Q: How does a small helical binder cover a surface where greasy side chains and exposed backbone lie among arginines? The target is a restriction endonuclease type IV Mrr domain-containing protein from unclassified Candidatus Bathyarchaeota, possibly a single domain of it.

Target: MTGEGLEERIARVAEKYGWEVKLRKKHGKRIQDLVLTRRGIVLVIQVKDLSSPASPRDVAQTRKDADEYVRYLLEEVLGVMIVPVLVSRGISEKAMRKARSYGVRHYTPEELEELLK

Starting 80-residue minibinder: NKRKRPLTPEEQKEAEAKLVKDEAILKEGLRKEYIAMKLIIAARAAGDEEALAKYEAIAAELYEKDSKVLPRFLKTLAKL

A model of the two together, with the target as the first chain:
Amino acid sequence: MTGEGLEERIARVAEKYGWEVKLRKKHGKRIQDLVLTRRGIVLVIQVKDLSSPASPRDVAQTRKDADEYVRYLLEEVLGVMIVPVLVSRGISEKAMRKARSYGVRHYTPEELEELLK
Amino acid sequence: NKRKRPLTPEEQKEAEAKLVKDEAILKEGLRKEYIAMKLIIAARAAGDEEALAKYEAIAAELYEKDSKVLPRFLKTLAKL
């Protein structure tokens, strides 16, 4: 019985440390895996819970999800930082170059959990 | 359950000032990252390899700087 996915594990850590957590919520036409909010900052997170490294396509998806969240917020909340985040255990060098170009932060699950403390 | 260590008034004021400063740095940095991304996309579409290499280097530099500021900002935020 393995009832907790990686998204739920990260959400639990985030809640413990005072983040507002939205798990698999629809914003506009997209469903975001995980959105974490604290004063002035929103992390829009895609989690890849697979053994294979994150690909350039995963980086592009993460940017798209964050951009959709920004459009959603223009009617609701202004003045916050939106940070696209890709979580996976590995990332290819090609994907990492794209992440730098697309402004997508990459963390392993453990790195993100430490950042959230 | 968390252990509470309330900040003194001086520590609170110092942390809030640091937060505002780092927030401004990070907001500007992230905005520049987004602009660099747009320039990269346009340069790639135009086949302008010289501009592409230039903008990718700029984006990478901004990315690395902001990647250091982000955890610093969050650490200060966690104190408050």

A: It has to bury the nonpolar patches without stranding charged or hydrogen-bonding groups. At the start, binder helix 1 runs past target M81 and R63, while helix 2 meets target I41, R100 and R105. All structures and binding effects here, however plausible, are computed rather than measured.

Q: What does L26F/A59L do?

A: It is predicted to weaken binding. In helix 1, F26 keeps leucine's contact with target M81 and adds V83. In helix 2, L59 rests on target S101, which alanine only grazes. Contacts shift elsewhere, with binder Y34 leaving target R63 and binder I40 leaving S101, so the extra bulk may reseat the helices.

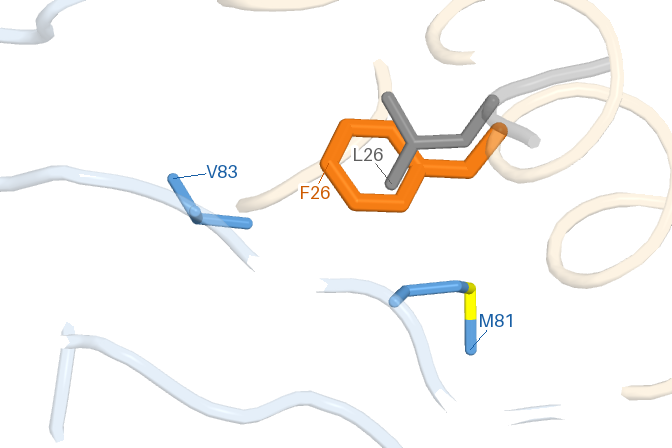
L26F beside target M81 and V83, with the old side chain gray, the new one orange and target residues blue. In every panel, a dashed line is a polar contact in that particular model; the text counts only contacts that most of the models share.

Q: And K27L/L30S, both in helix 1?

A: That variant is inferior to the start by the score. L27 still touches target M81 but cannot make lysine's hydrogen bond to the target G79 backbone. S30 gives up leucine's packing on M81 and only brushes target I82. A small polar residue probably covers this greasy patch poorly.

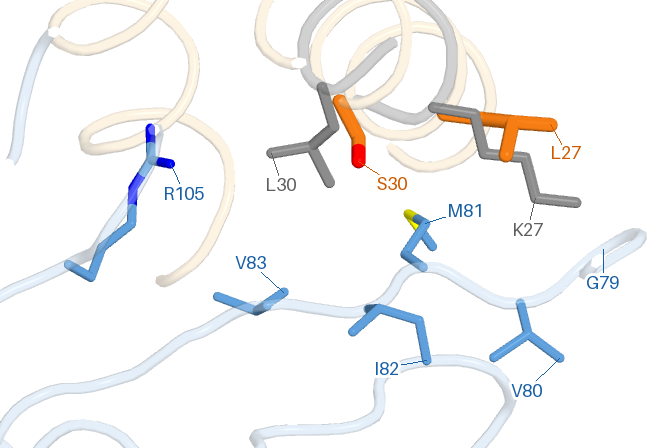
K27L/L30S near target G79, M81 and I82.

Q: How about A59L/A60S in helix 2?

A: Predicted binding is greatly reduced. Both alanines lie at the fringe of target R100, and the variant has no reliable bound model. There may be little room here, or serine may soften the helix, but such light contacts do not explain so large an effect.

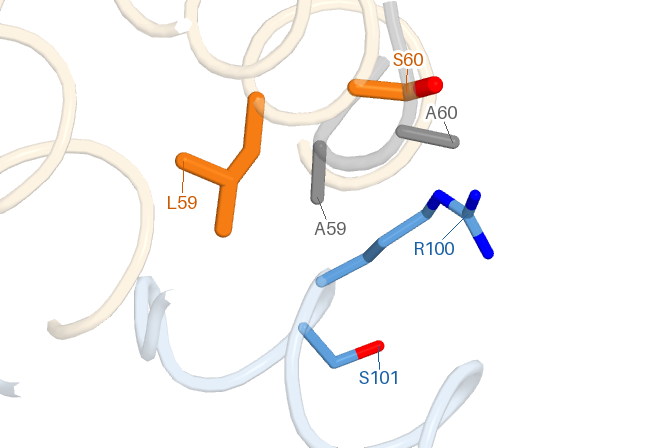
A59L/A60S beside target R100 and S101.

Q: What happens with K27E/F73Y?

A: The predicted effect is positive, and this becomes the best design so far. In helix 2, Y73 keeps the ring's packing against target I41 and M81 and adds a hydrogen bond to the target R39 backbone. E27 loses the bond to target G79 but stays against M81. The new hydroxyl plausibly helps by adding a polar link at no cost in packing, though neither mutation appears alone.

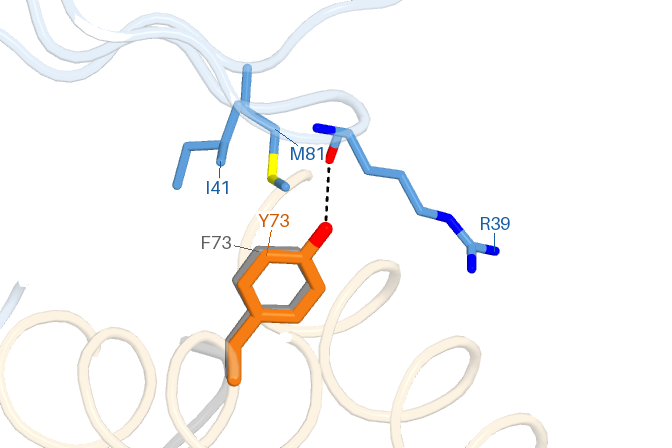
F73Y with target R39, I41 and M81.

Q: On that background, what does E23F/Y34E do?

A: It is predicted to strengthen binding greatly. In helix 1, E23 packs only against target M81, whereas F23 also covers G40 and G79. Glycines have no side chain, so they leave backbone open for a flat ring. Farther along, E34 replaces tyrosine's packing on target R63 with a salt bridge. Either change could contribute, and both join K27E/F73Y in the best design so far.

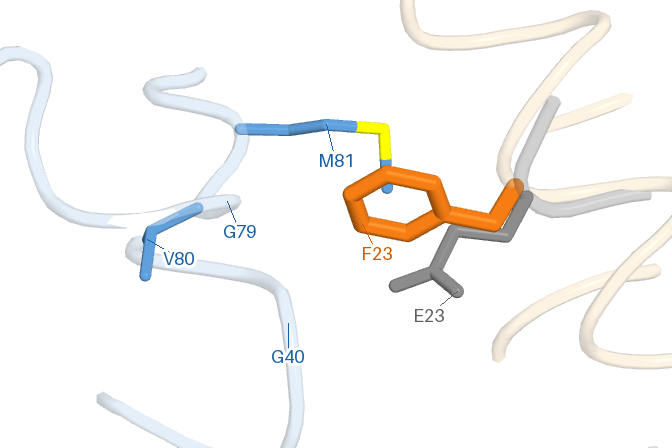
E23F against target G40, G79 and M81.

Q: What about E33D/L74P?

A: It is computed to be highly unfavorable, and no dependable pose emerges. Binder E33 forms a salt bridge with target R105, which the shorter aspartate may struggle to reach. Binder L74 sits against target W19, I41 and L115. Proline would offer that hydrophobic cluster less surface and could distort helix 2.

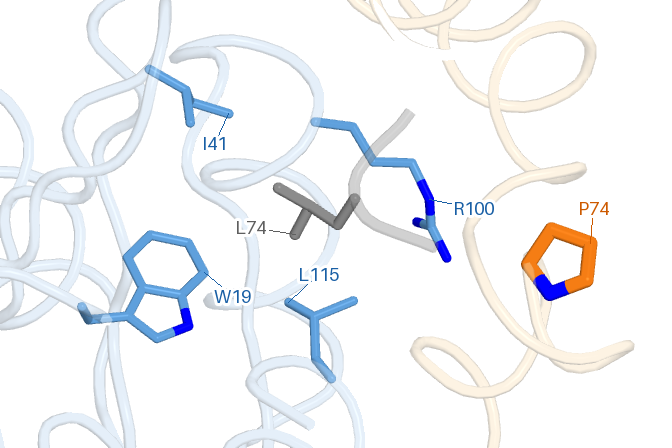
L74P overlaid on the earlier pose, near target W19, I41 and L115.

Q: And E56G/E64P?

A: This variant is far inferior by the score. E56 only skims target S101, while E64 pairs with target R100. The variant cannot be placed with confidence, but proline removes that charge, and both glycine and proline tend to destabilize helices, so helix 2 itself may suffer.

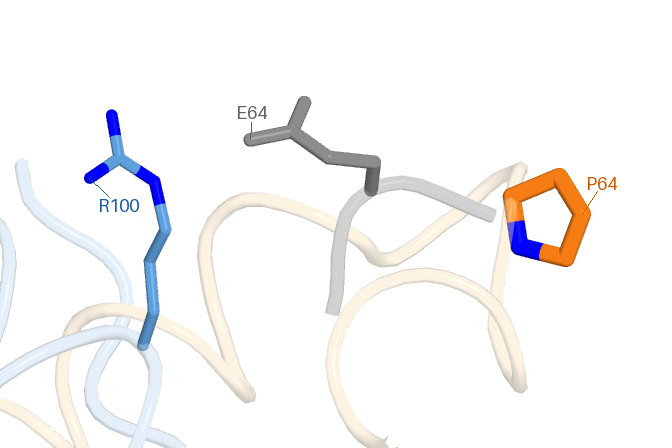
E64P overlaid on the earlier pose, beside target R100.

Q: How does F23M/L70A fare?

A: The predicted effect is strongly negative, leaving the binding mode uncertain. Methionine is hydrophobic but lacks the flat face that F23 lays over the target glycines. L70 in helix 2 only lightly meets target I41, V83, R105 and Y107, yet it may fill space that alanine leaves empty.

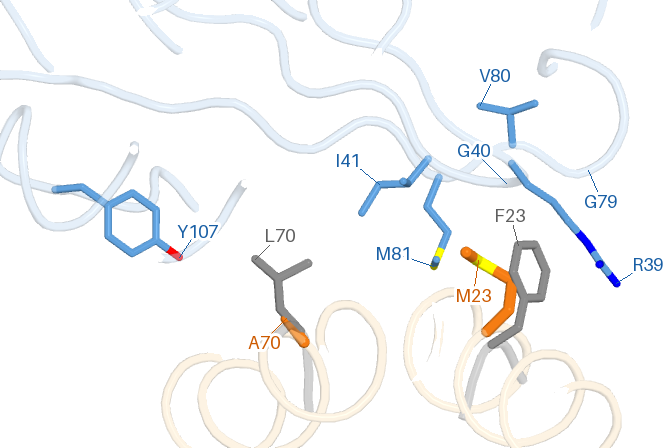
F23M/L70A overlaid on the earlier pose, with target G40, I41, G79, M81 and Y107.

Q: What does L62I/Y63L do?

A: It is predicted to weaken binding sharply, with no trustworthy complex to inspect. L62 hardly reaches target R105. Its helix 2 neighbor Y63 nestles among target M96, A99, R100, G103, V104 and R105, hydrogen-bonds to the V104 backbone, and makes a backbone hydrogen bond with R105. Losing that ring and hydroxyl is the likelier cause, although isoleucine also suits helices less well than leucine.

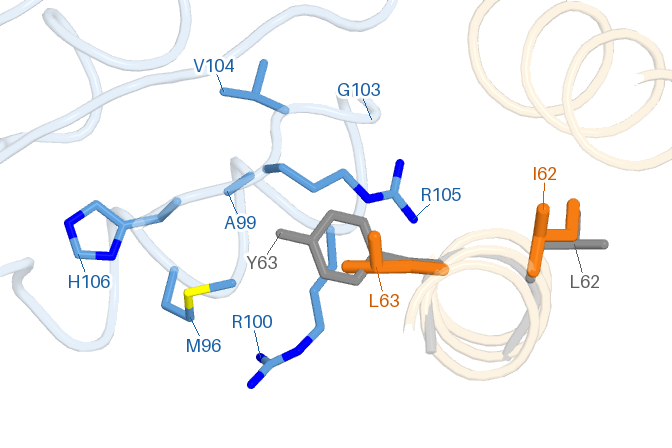
L62I/Y63L overlaid on the earlier pose, among target M96, R100, V104 and R105.

Q: And R44F/S67A?

A: Predicted binding is reduced. Position 44 in helix 1 makes no lasting target contact with either side chain. In helix 2, alanine removes the hydrogen bond from S67 to target R105. Binder Y63 gains a bond to the target H106 backbone, but binder L19, Y73 and L74 each lose some packing. The serine may help hold the helix in position.

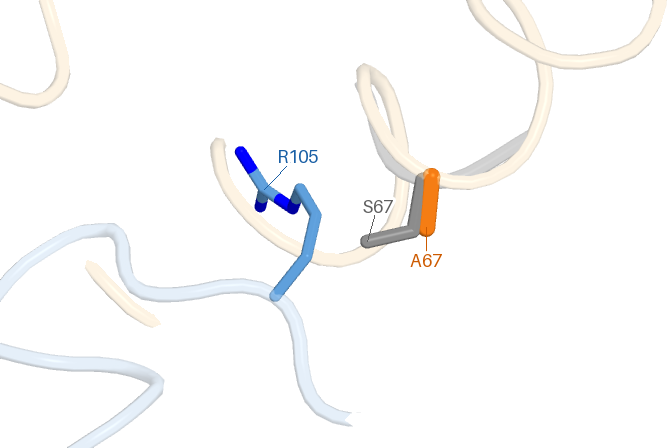
S67A beside target R105.

Q: What comes of Y63W/L74F?

A: The pair is computed to be unfavorable. W63 retains the hydrogen bonds but no longer packs against target A99 or V104, while F74 meets the same target residues as leucine. Binder F23 trades target G79 for I41, and binder Y73 loses M81. The larger rings seem to fit at some cost to their surroundings.

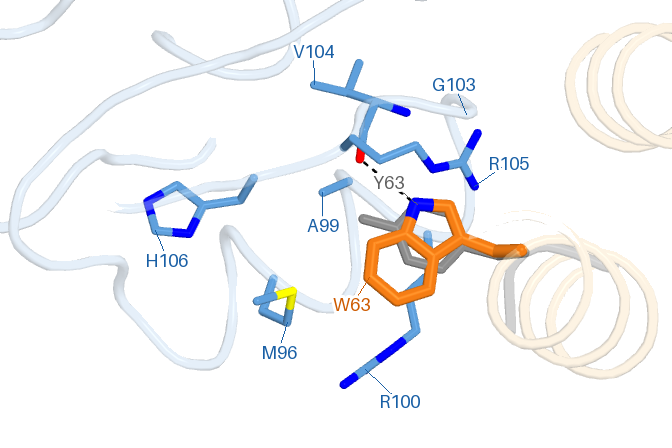
Y63W among target M96, A99, V104 and R105.

Q: How about F23Q/E64D?

A: By the score, it is inferior to the best design so far. Q23 keeps target M81 but uncovers G40 and G79, and binder L19 loses target R39. D64 preserves the salt bridge to target R100, which points toward the missing ring as the cause, though the shorter acid may also matter.

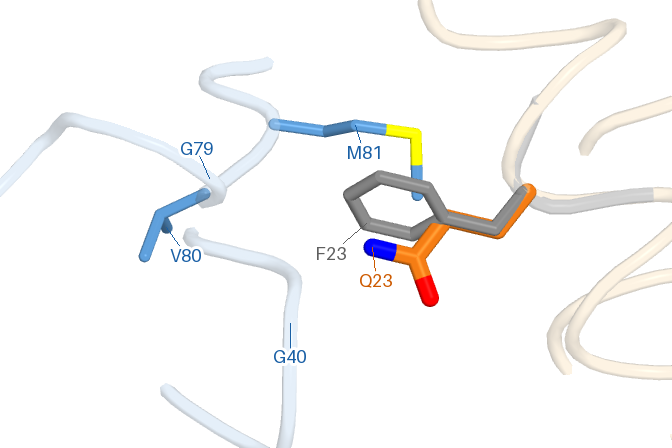
F23Q near target G40, G79 and M81.

Q: What is the effect of Y63A/S67N?

A: Predicted binding is much reduced, and no convincing pose remains. Alanine cannot fill the space Y63 occupies between target M96 and R105, or replace its hydroxyl. Asparagine can hydrogen-bond, but it is bulkier than serine and may not meet target R105 in the same geometry.

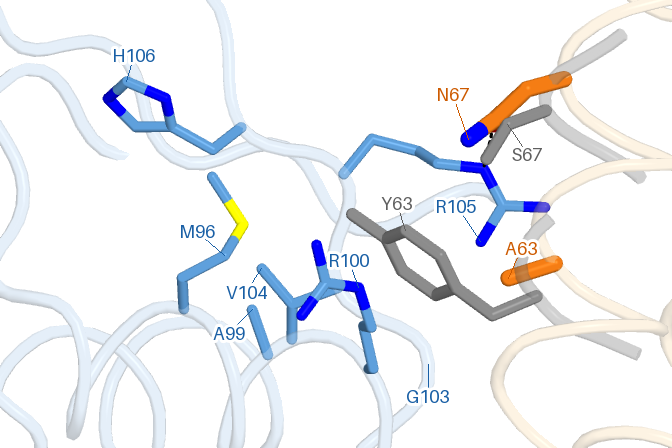
Y63A/S67N with target M96, R100, V104 and R105.

Q: And F23E/I40V?

A: The predicted effect is negative. Restored to glutamate, position 23 only grazes target G40 and M81, and binder E16 loses its salt bridge to target R39. In helix 1, the smaller V40 nearly loses isoleucine's contact with target S101. This again fits a preference for phenylalanine at 23, without isolating it.

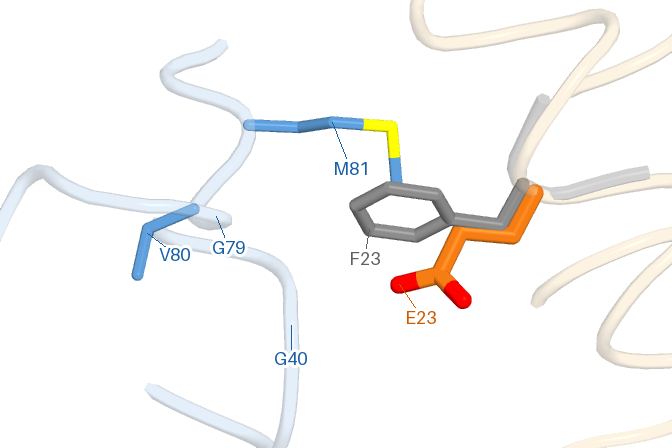
F23E near target G40, G79 and M81.

Q: What does L26E/R44G do?

A: It is computed to be very unfavorable, with no reliable placement on the target. Glutamate puts a charge where L26 lies against target M81, and burying an unpaired charge is costly. R44 has no steady target partner, so any harm from glycine probably comes through a looser helix 1.

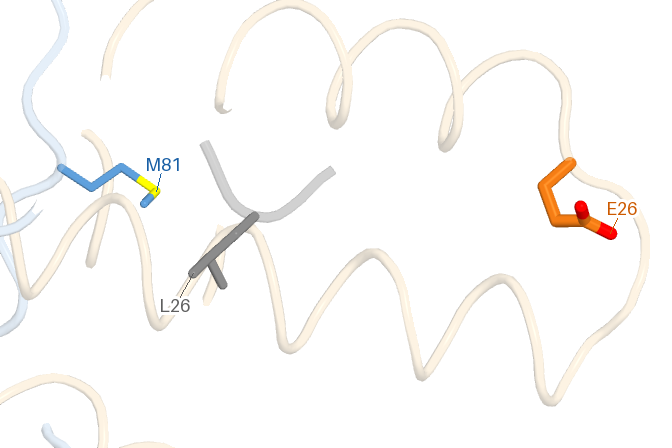
L26E overlaid on the earlier pose, beside target M81.

Q: How does F23W/E27P fare?

A: It is far inferior by the score, and its bound arrangement is unresolved. F23 and E27 both touch target M81, one helical turn apart. Tryptophan may be too large there, but proline could disrupt helix 1 by itself, so this says little about tryptophan alone.

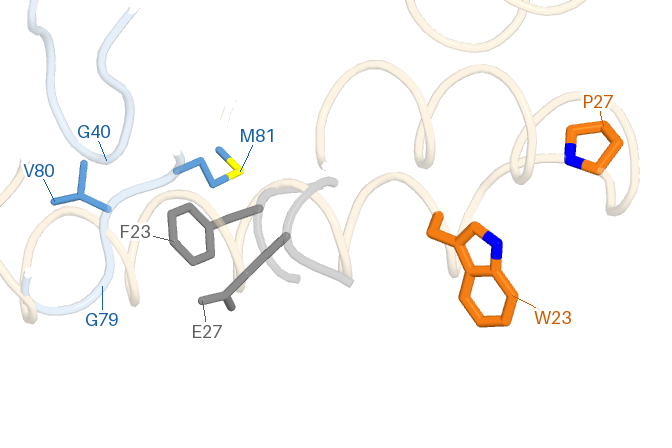
F23W/E27P overlaid on the earlier pose, with target G40, G79 and M81.

Q: What about L62D/Y63E?

A: These mutations are predicted to weaken binding severely, and no credible pose results. Acids might seem suited to target R100 and R105, but Y63 also packs against target M96, A99 and V104. Glutamate probably cannot replace that ring, and aspartate at the peripheral position 62 is a poor helix former.

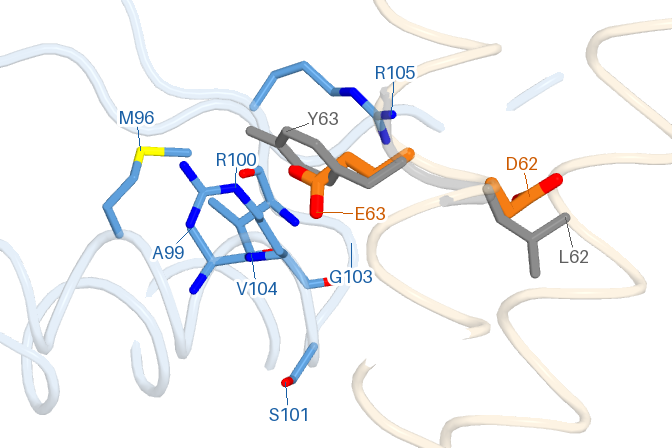
L62D/Y63E overlaid on the earlier pose, among target M96, R100, V104 and R105.

Q: Which design is best overall?

A: The one carrying E23F/K27E/Y34E/F73Y. It is far superior to the start by the score, and its interface is predicted with confidence.

Final sequence: NKRKRPLTPEEQKEAEAKLVKDFAILEEGLRKEEIAMKLIIAARAAGDEEALAKYEAIAAELYEKDSKVLPRYLKTLAKL

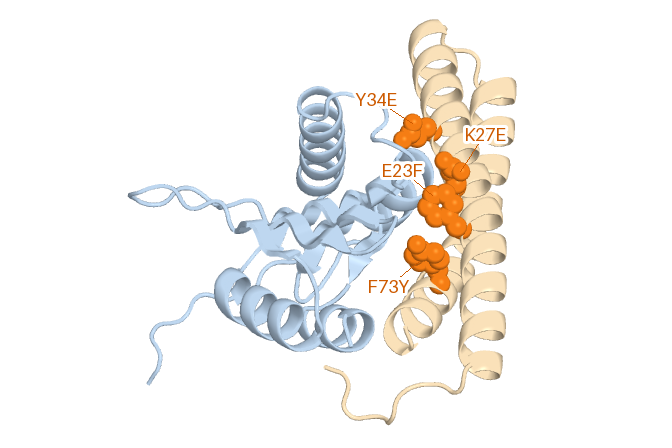
The whole final complex, with the target pale blue, the binder pale orange and the side chains of E23F/K27E/Y34E/F73Y as orange spheres.

Q: So what does this target want from a binder?

A: The predictions favor aromatic rings placed against exposed target backbone: phenylalanine at binder 23 over G40 and G79, tyrosine at 63 bonding to V104, and tyrosine at 73 bonding to R39. They favor leucines at binder 26 and 30 around target M81, and at 74 against target W19, I41 and L115. Acids at binder 33, 34 and 64 pair with target R105, R63 and R100 respectively, and serine at 67 adds a hydrogen bond to R105.

Because the mutations come in pairs, each preference is an inference. The predictions argue against replacing the rings at binder 23 and 63, putting polar residues at 26 or 30, adding bulk at 59, and introducing proline or glycine into either helix.